Mutating a minibinder against a Spiroplasma UmuC domain-containing protein

The surface our binder covered had a helix bearing several hydrophobic side chains, a loop beyond it, and a strand with an open edge and charged residues nearby. It belonged to a UmuC domain-containing protein from Spiroplasma.

The target sequence, possibly one domain of that protein, was: MLKNYLILIDKCYIDVTDIYLKYGSAMRLALDMQQNVFQQIGLPNSIGISYNKSLAKIASDMKKPMGITLIRPEDVAQLVQPLPVN

The starting binder, 70 residues long, was: PPPFDVDAERRALRRLARAARGAPPSERGRYLMAIQREVARGYRQPLGPDVVIEVDMSLENLERALRRAD

Co-folded model of the target and the binder:
């Protein structure tokens, strides 16, 4: 778990309306998926949603078990910066 | 928009769980991968290159879930 902050801010931030619509639908999908997996298999699962794989993986590790975490481009500086102090 | 066929996906996951429960413990890792693949397939979806969903599941939790159904 070594992803303190990751990067990718130069992508798609400009399309704000589209981003909100996408993340709303992604949140509903993730909730349905999480519930279905847990109900059918009994398998806890934590879910991260973001705009790239690295941030989505970081998000999935932030709230366990059975968390659903969204990291948006505007959230990156606030969520990552406070972690490591060297 | 809802998943294309939630009932089919529910049945697919239930079938995988049943198969995993009947398999030797040495094969449980393959079933975890099969579950991960099925979730990615069945919920593949409203795309957008700017939306990535990562689902975290562990073998330890799968083994615990299968044992609990005994």
């Amino acid at each position: 778990m070594l992803k303190n902050y990751l990067i990718l801010i130069d992508k798609c931030y400009i399309d704000v309306t589209d981003i909100y619509l996408k993340y709303g639908s992604a949140m509903r999908l993730a909730l349905d998926m999480q519930q279905n997996v847990f109900q059918q298999i009994g398998l806890p699962n934590s879910i991260g949603i973001s705009y790239n794989k690295s941030l989505a993986k970081i998000a999935s590790d932030m709230k366990k078990p059975m968390g659903i975490t969204l990291i948006r481009p505007e959230d990156v500086a606030q969520l990552v910066q406070p972690l490591p102090v060297n | 928009p809802p998943p294309f066929d939630v009932d089919a996906e529910r049945r697919a996951l239930r079938r995988l769980a049943r198969a995993a429960r009947g398999a030797p413990p040495s094969e449980r890792g393959r079933y975890l991968m099969a579950i991960q693949r099925e979730v990615a397939r069945g919920y593949r979806q409203p795309l957008g290159p700017d939306v990535v969903i990562e689902v975290d599941m562990s073998l330890e939790n799968l083994e615990r879930a299968l044992r609990r159904a005994d």

All structures and binding verdicts here came from computation, not experiment. Each mutant was made from, and compared with, the best design so far, which I'll call the working design.

We began in the binder's second helix with Y43→I, which was predicted to bind far worse. The tyrosine had rested on target L29 and M33 and hydrogen-bonded to N36. Isoleucine is shorter and lacks a hydroxyl, which may have mattered in this setting, but the mutant could not be placed reliably.

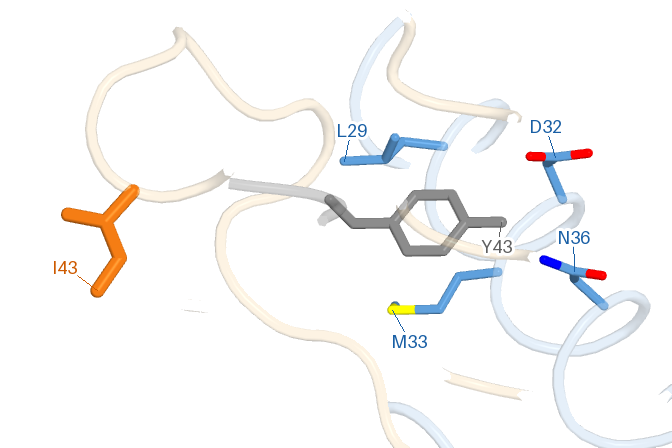
Binder Y43→I is overlaid on the earlier pose, with the old side chain gray, the new one orange, and target L29, D32, M33 and N36 blue. In every panel, a dashed line is a polar contact in that particular model; the discussion ignores those that don't recur across predictions.

E9→F, in the first helix, was far inferior by the score. The glutamate had only grazed target N36, and the mutant gave no trustworthy pose, so contacts did not explain the drop.

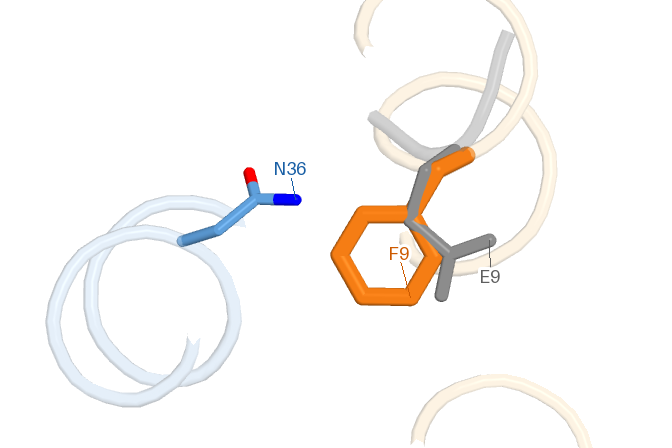
Binder E9→F is overlaid on the earlier pose beside target N36.

On the binder's strand, D56→N was predicted to bind better and became the working design. The aspartate had formed a salt bridge with target K64, but sat near the negative charge of target D61. Asparagine gave up the bridge, hydrogen-bonded to that D61 and kept the backbone bond to target S46. Relief of repulsion was a plausible cause, though the pose also shifted and binder L47 met target A26.

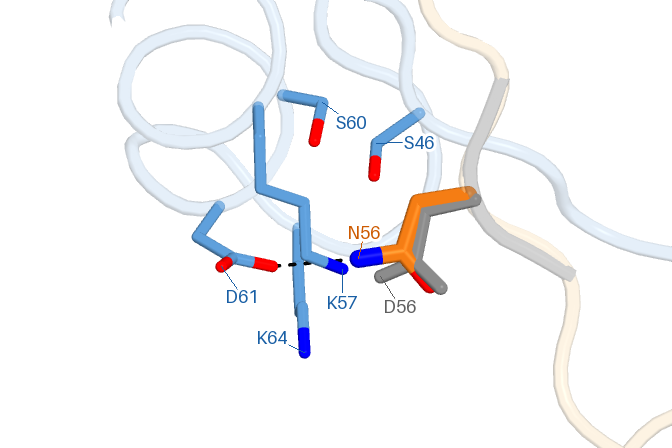
Binder D56→N appears with target S46, K57, S60, D61 and K64.

R10→Q, in the first helix, left the score essentially unchanged and was not kept. Glutamine still lay against target Q40 and added a hydrogen bond to N36, while binder Y43 lost touch with target D32.

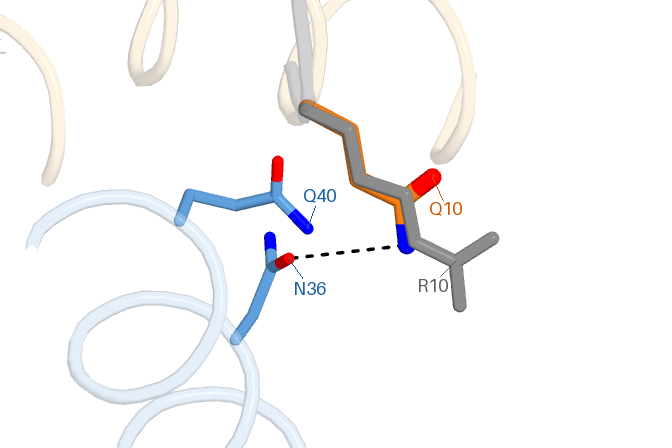
Binder R10→Q is shown near target N36 and Q40, with the old binder overlaid on the new pose.

With R10→L + D50→R, predicted binding was far worse. Binder R10 had leaned on target Q40, while binder D50, in a loop, had only brushed target Y23, S50 and Y51. No dependable pose emerged, and neither mutation could be blamed alone.

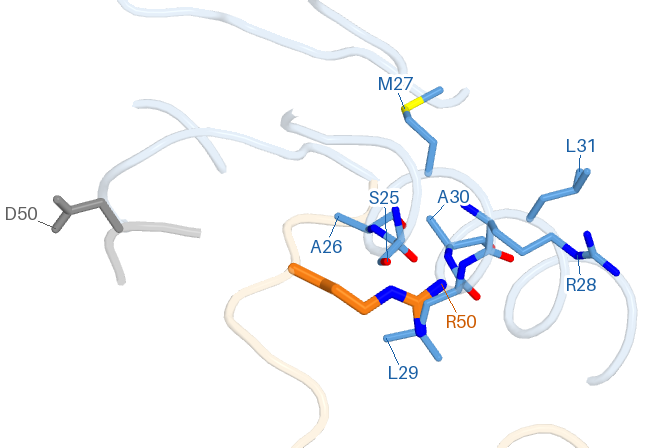
Binder D50→R is overlaid on the earlier pose, with target S25 through L31.

A17→V + A65→V, in the first and third helices, was inferior by the score. V17 stayed on target I41, and V65 reached target L43 as well as G42. However, the pose moved, binder L13 left target N36, and binder Y43 lost its hold on target D32 and N36. The added bulk may have displaced useful contacts.

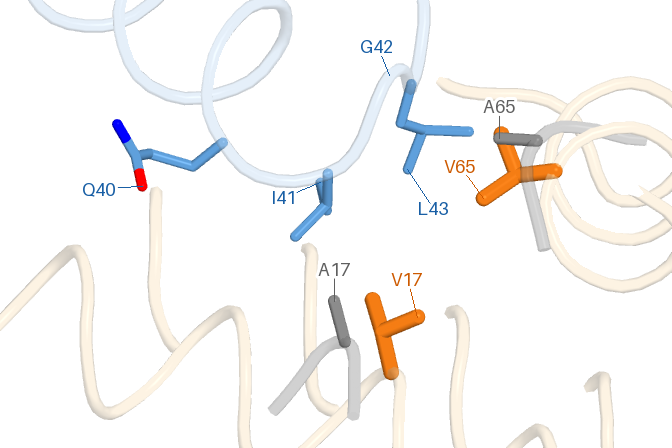
Binder A17→V + A65→V appears with target Q40, I41, G42 and L43.

The strand mutation I53→Y was predicted to bind far worse. Isoleucine had sat against target A26, where an aromatic ring perhaps lacked room, although there was no reliable mutant pose to check.

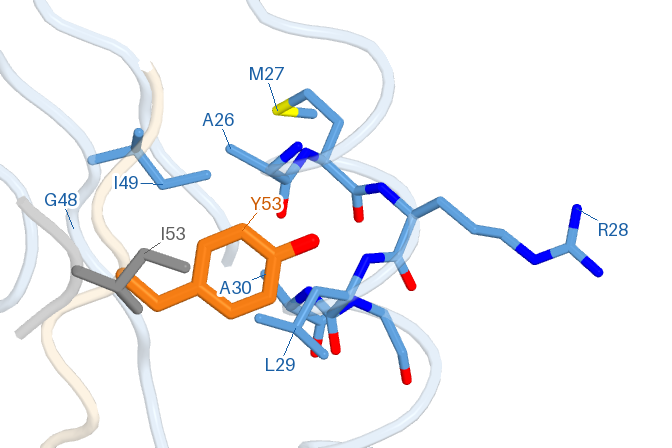
Binder I53→Y is overlaid on the earlier pose, with target A26 through L31, G48 and I49.

E9→F + N61→D was superior by the score, and both mutations were carried forward. F9 settled against target N36, and the binder's new D61, in the third helix, stayed on target P44. Binder R10 gained a hydrogen bond to target N36 and binder N56 met target S46 and S60, while binder L13 lost target N36 and I41. Recall that E9→F alone had fared badly. Here it had both D56→N and N61→D for company, so the credit could not be divided.

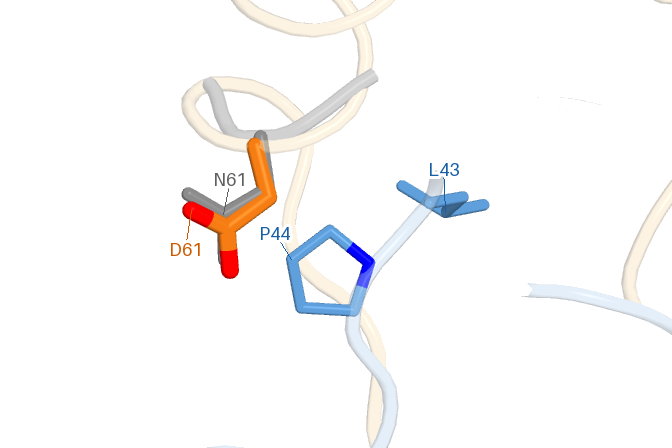
Binder N61→D is shown beside target L43 and P44.

Y43→I came up again, and this time it was predicted to bind better and joined the working design. Isoleucine kept target M33 but gave up L29, D32 and the hydrogen bond to N36. Meanwhile binder F4 reached target L29, and binder F9 spread onto target M33 and V37. The smaller side chain may have made room for the phenylalanines, one of which was absent the first time. A mutation's value depended on the sequence around it.

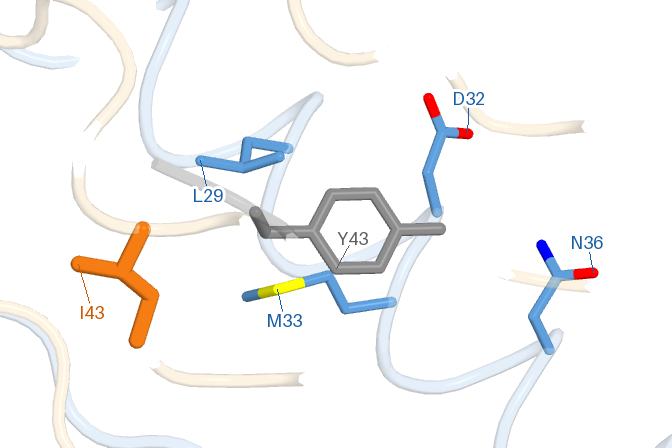
Binder Y43→I appears with target L29, D32, M33 and N36.

In the second helix, V39→A was far inferior by the score. Alanine still touched target M33, but binder F9 lost target V37, and binder L13 lost target N36 and I41. New contacts elsewhere did not compensate, suggesting that valine supported the surrounding packing.

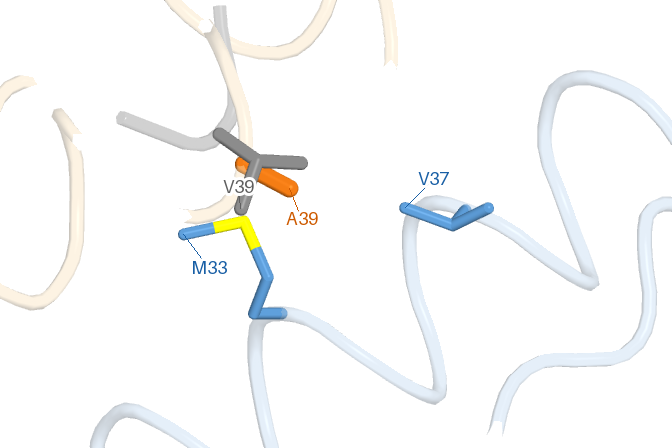
Binder V39→A is shown with target M33 and V37.

V55→I, on the strand, made predicted binding far worse. Both side chains lay against target N45 and I47. Binder I35 lost target L43, while binder N56 regained packing against target S46. Crowding was possible, but these small changes hardly explained so large a fall.

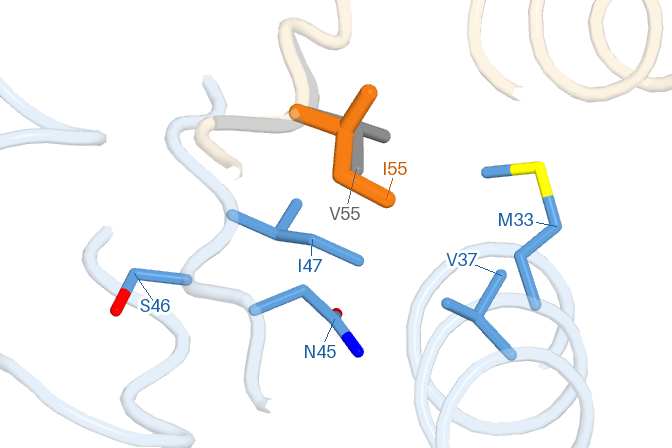
Binder V55→I appears among target M33, V37, N45, S46 and I47.

The loop mutant D50→Q was inferior by the score. By now the aspartate formed a salt bridge with target K22, whereas neutral glutamine only skimmed target Y23, S50 and Y51. Losing the charge pair was the likely cost.

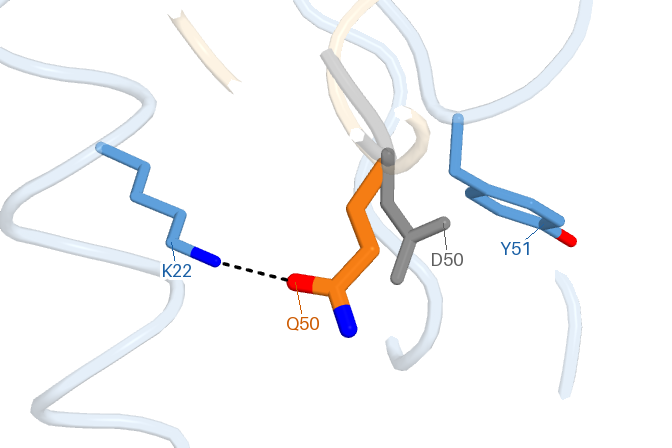
Binder D50→Q is shown near target K22 and Y51.

V52→D + R67→D scored about level with the working design, which stayed in place. On the strand, D52 kept the backbone bond to target S50 and contact with N52 and K53, but lost A56. Position 67, in the third helix, had no lasting target contact either way, though binder R68 gained a hydrogen bond to the backbone of target G42.

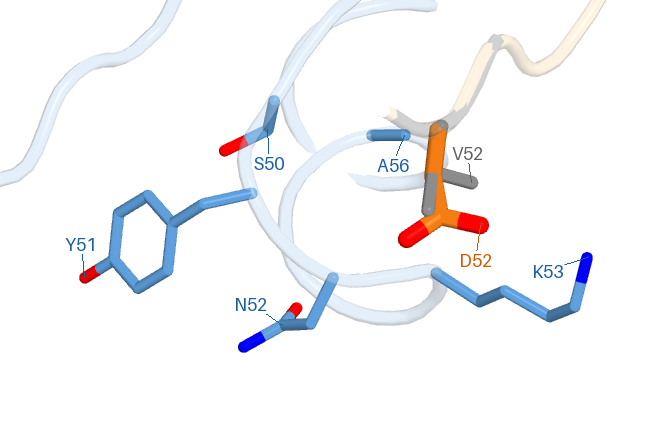
Binder V52→D appears with target S50, Y51, N52, K53 and A56.

V39→I + V51→D was predicted to bind far worse. In a shifted pose, I39 touched target I14 and V37 besides M33, while loop residue 51 left target K22 and Y23 for V16 and T17. Binder F9, I35 and L47 lost target M33, L43 and L29, respectively. Either the bulk or the charge could have caused the rearrangement.

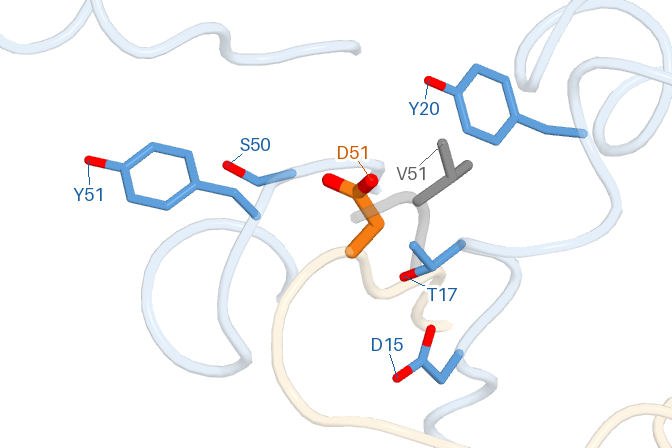
Binder V51→D is shown with target D15, T17, Y20, S50 and Y51, with the old binder overlaid on the new pose.

In the binder's third helix, D61→K was far inferior by the score. The aspartate had rested on target P44, as asparagine had before it. A long, positive side chain may have suited this spot poorly, but with no reliable pose for the mutant, the contacts could not say why.

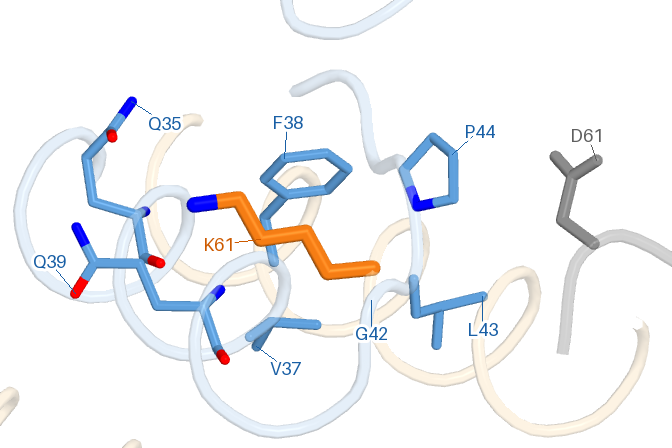
Binder D61→K is overlaid on the earlier pose, with target Q35, V37, F38, Q39, G42, L43 and P44.

For the loop mutant V51→A, predicted binding was worse. Valine had nestled against target K22 and Y23, whereas alanine scarcely reached target S50 and was probably too short to cover that patch.

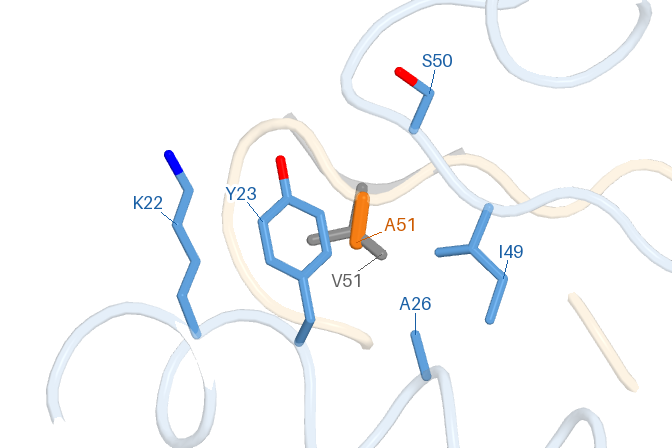
Binder V51→A appears with target K22, Y23, A26, I49 and S50.

The best design overall carried E9→F + Y43→I + D56→N + N61→D. It was predicted to bind far better than the start, and its interface was modelled with confidence.

Its sequence was: PPPFDVDAFRRALRRLARAARGAPPSERGRYLMAIQREVARGIRQPLGPDVVIEVNMSLEDLERALRRAD

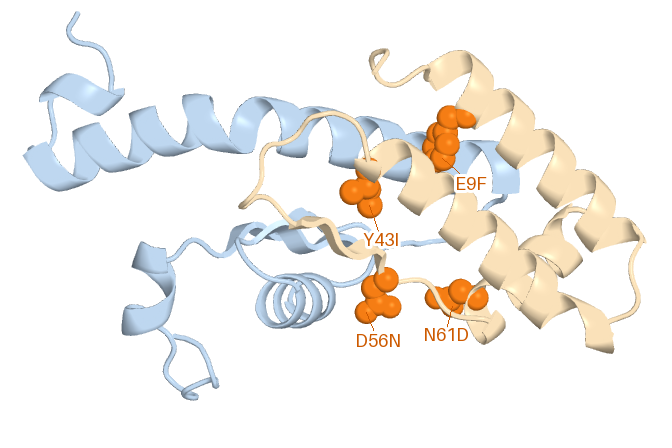
The final complex shows the target in pale blue and the binder in pale orange, with the side chains that differ from the start as orange spheres.

So what did this target want from a binder? The predictions favored a strand paired with the target's edge, through backbone bonds from binder positions 52, 54 and 56 to target S50, G48 and S46. They also favored hydrophobic cover for target L29, M33, V37, I41 and L43, supplied chiefly by binder F4, F9, L13, I35, V39, I43, M57 and L62. Among the polar positions, they preferred a neutral hydrogen-bond donor at 56 facing target D61, a negative charge at 50 facing target K22, and aspartate over lysine at 61 beside target P44.

Size appeared to matter in both directions. The predictions favored valine at binder positions 39, 51 and 55, and argued against shrinking 39 or 51, enlarging 53 or 55, or enlarging both alanines at 17 and 65. Finally, F9 and I43 each scored badly alone in the starting binder, so the predictions supported them only alongside the other retained mutations.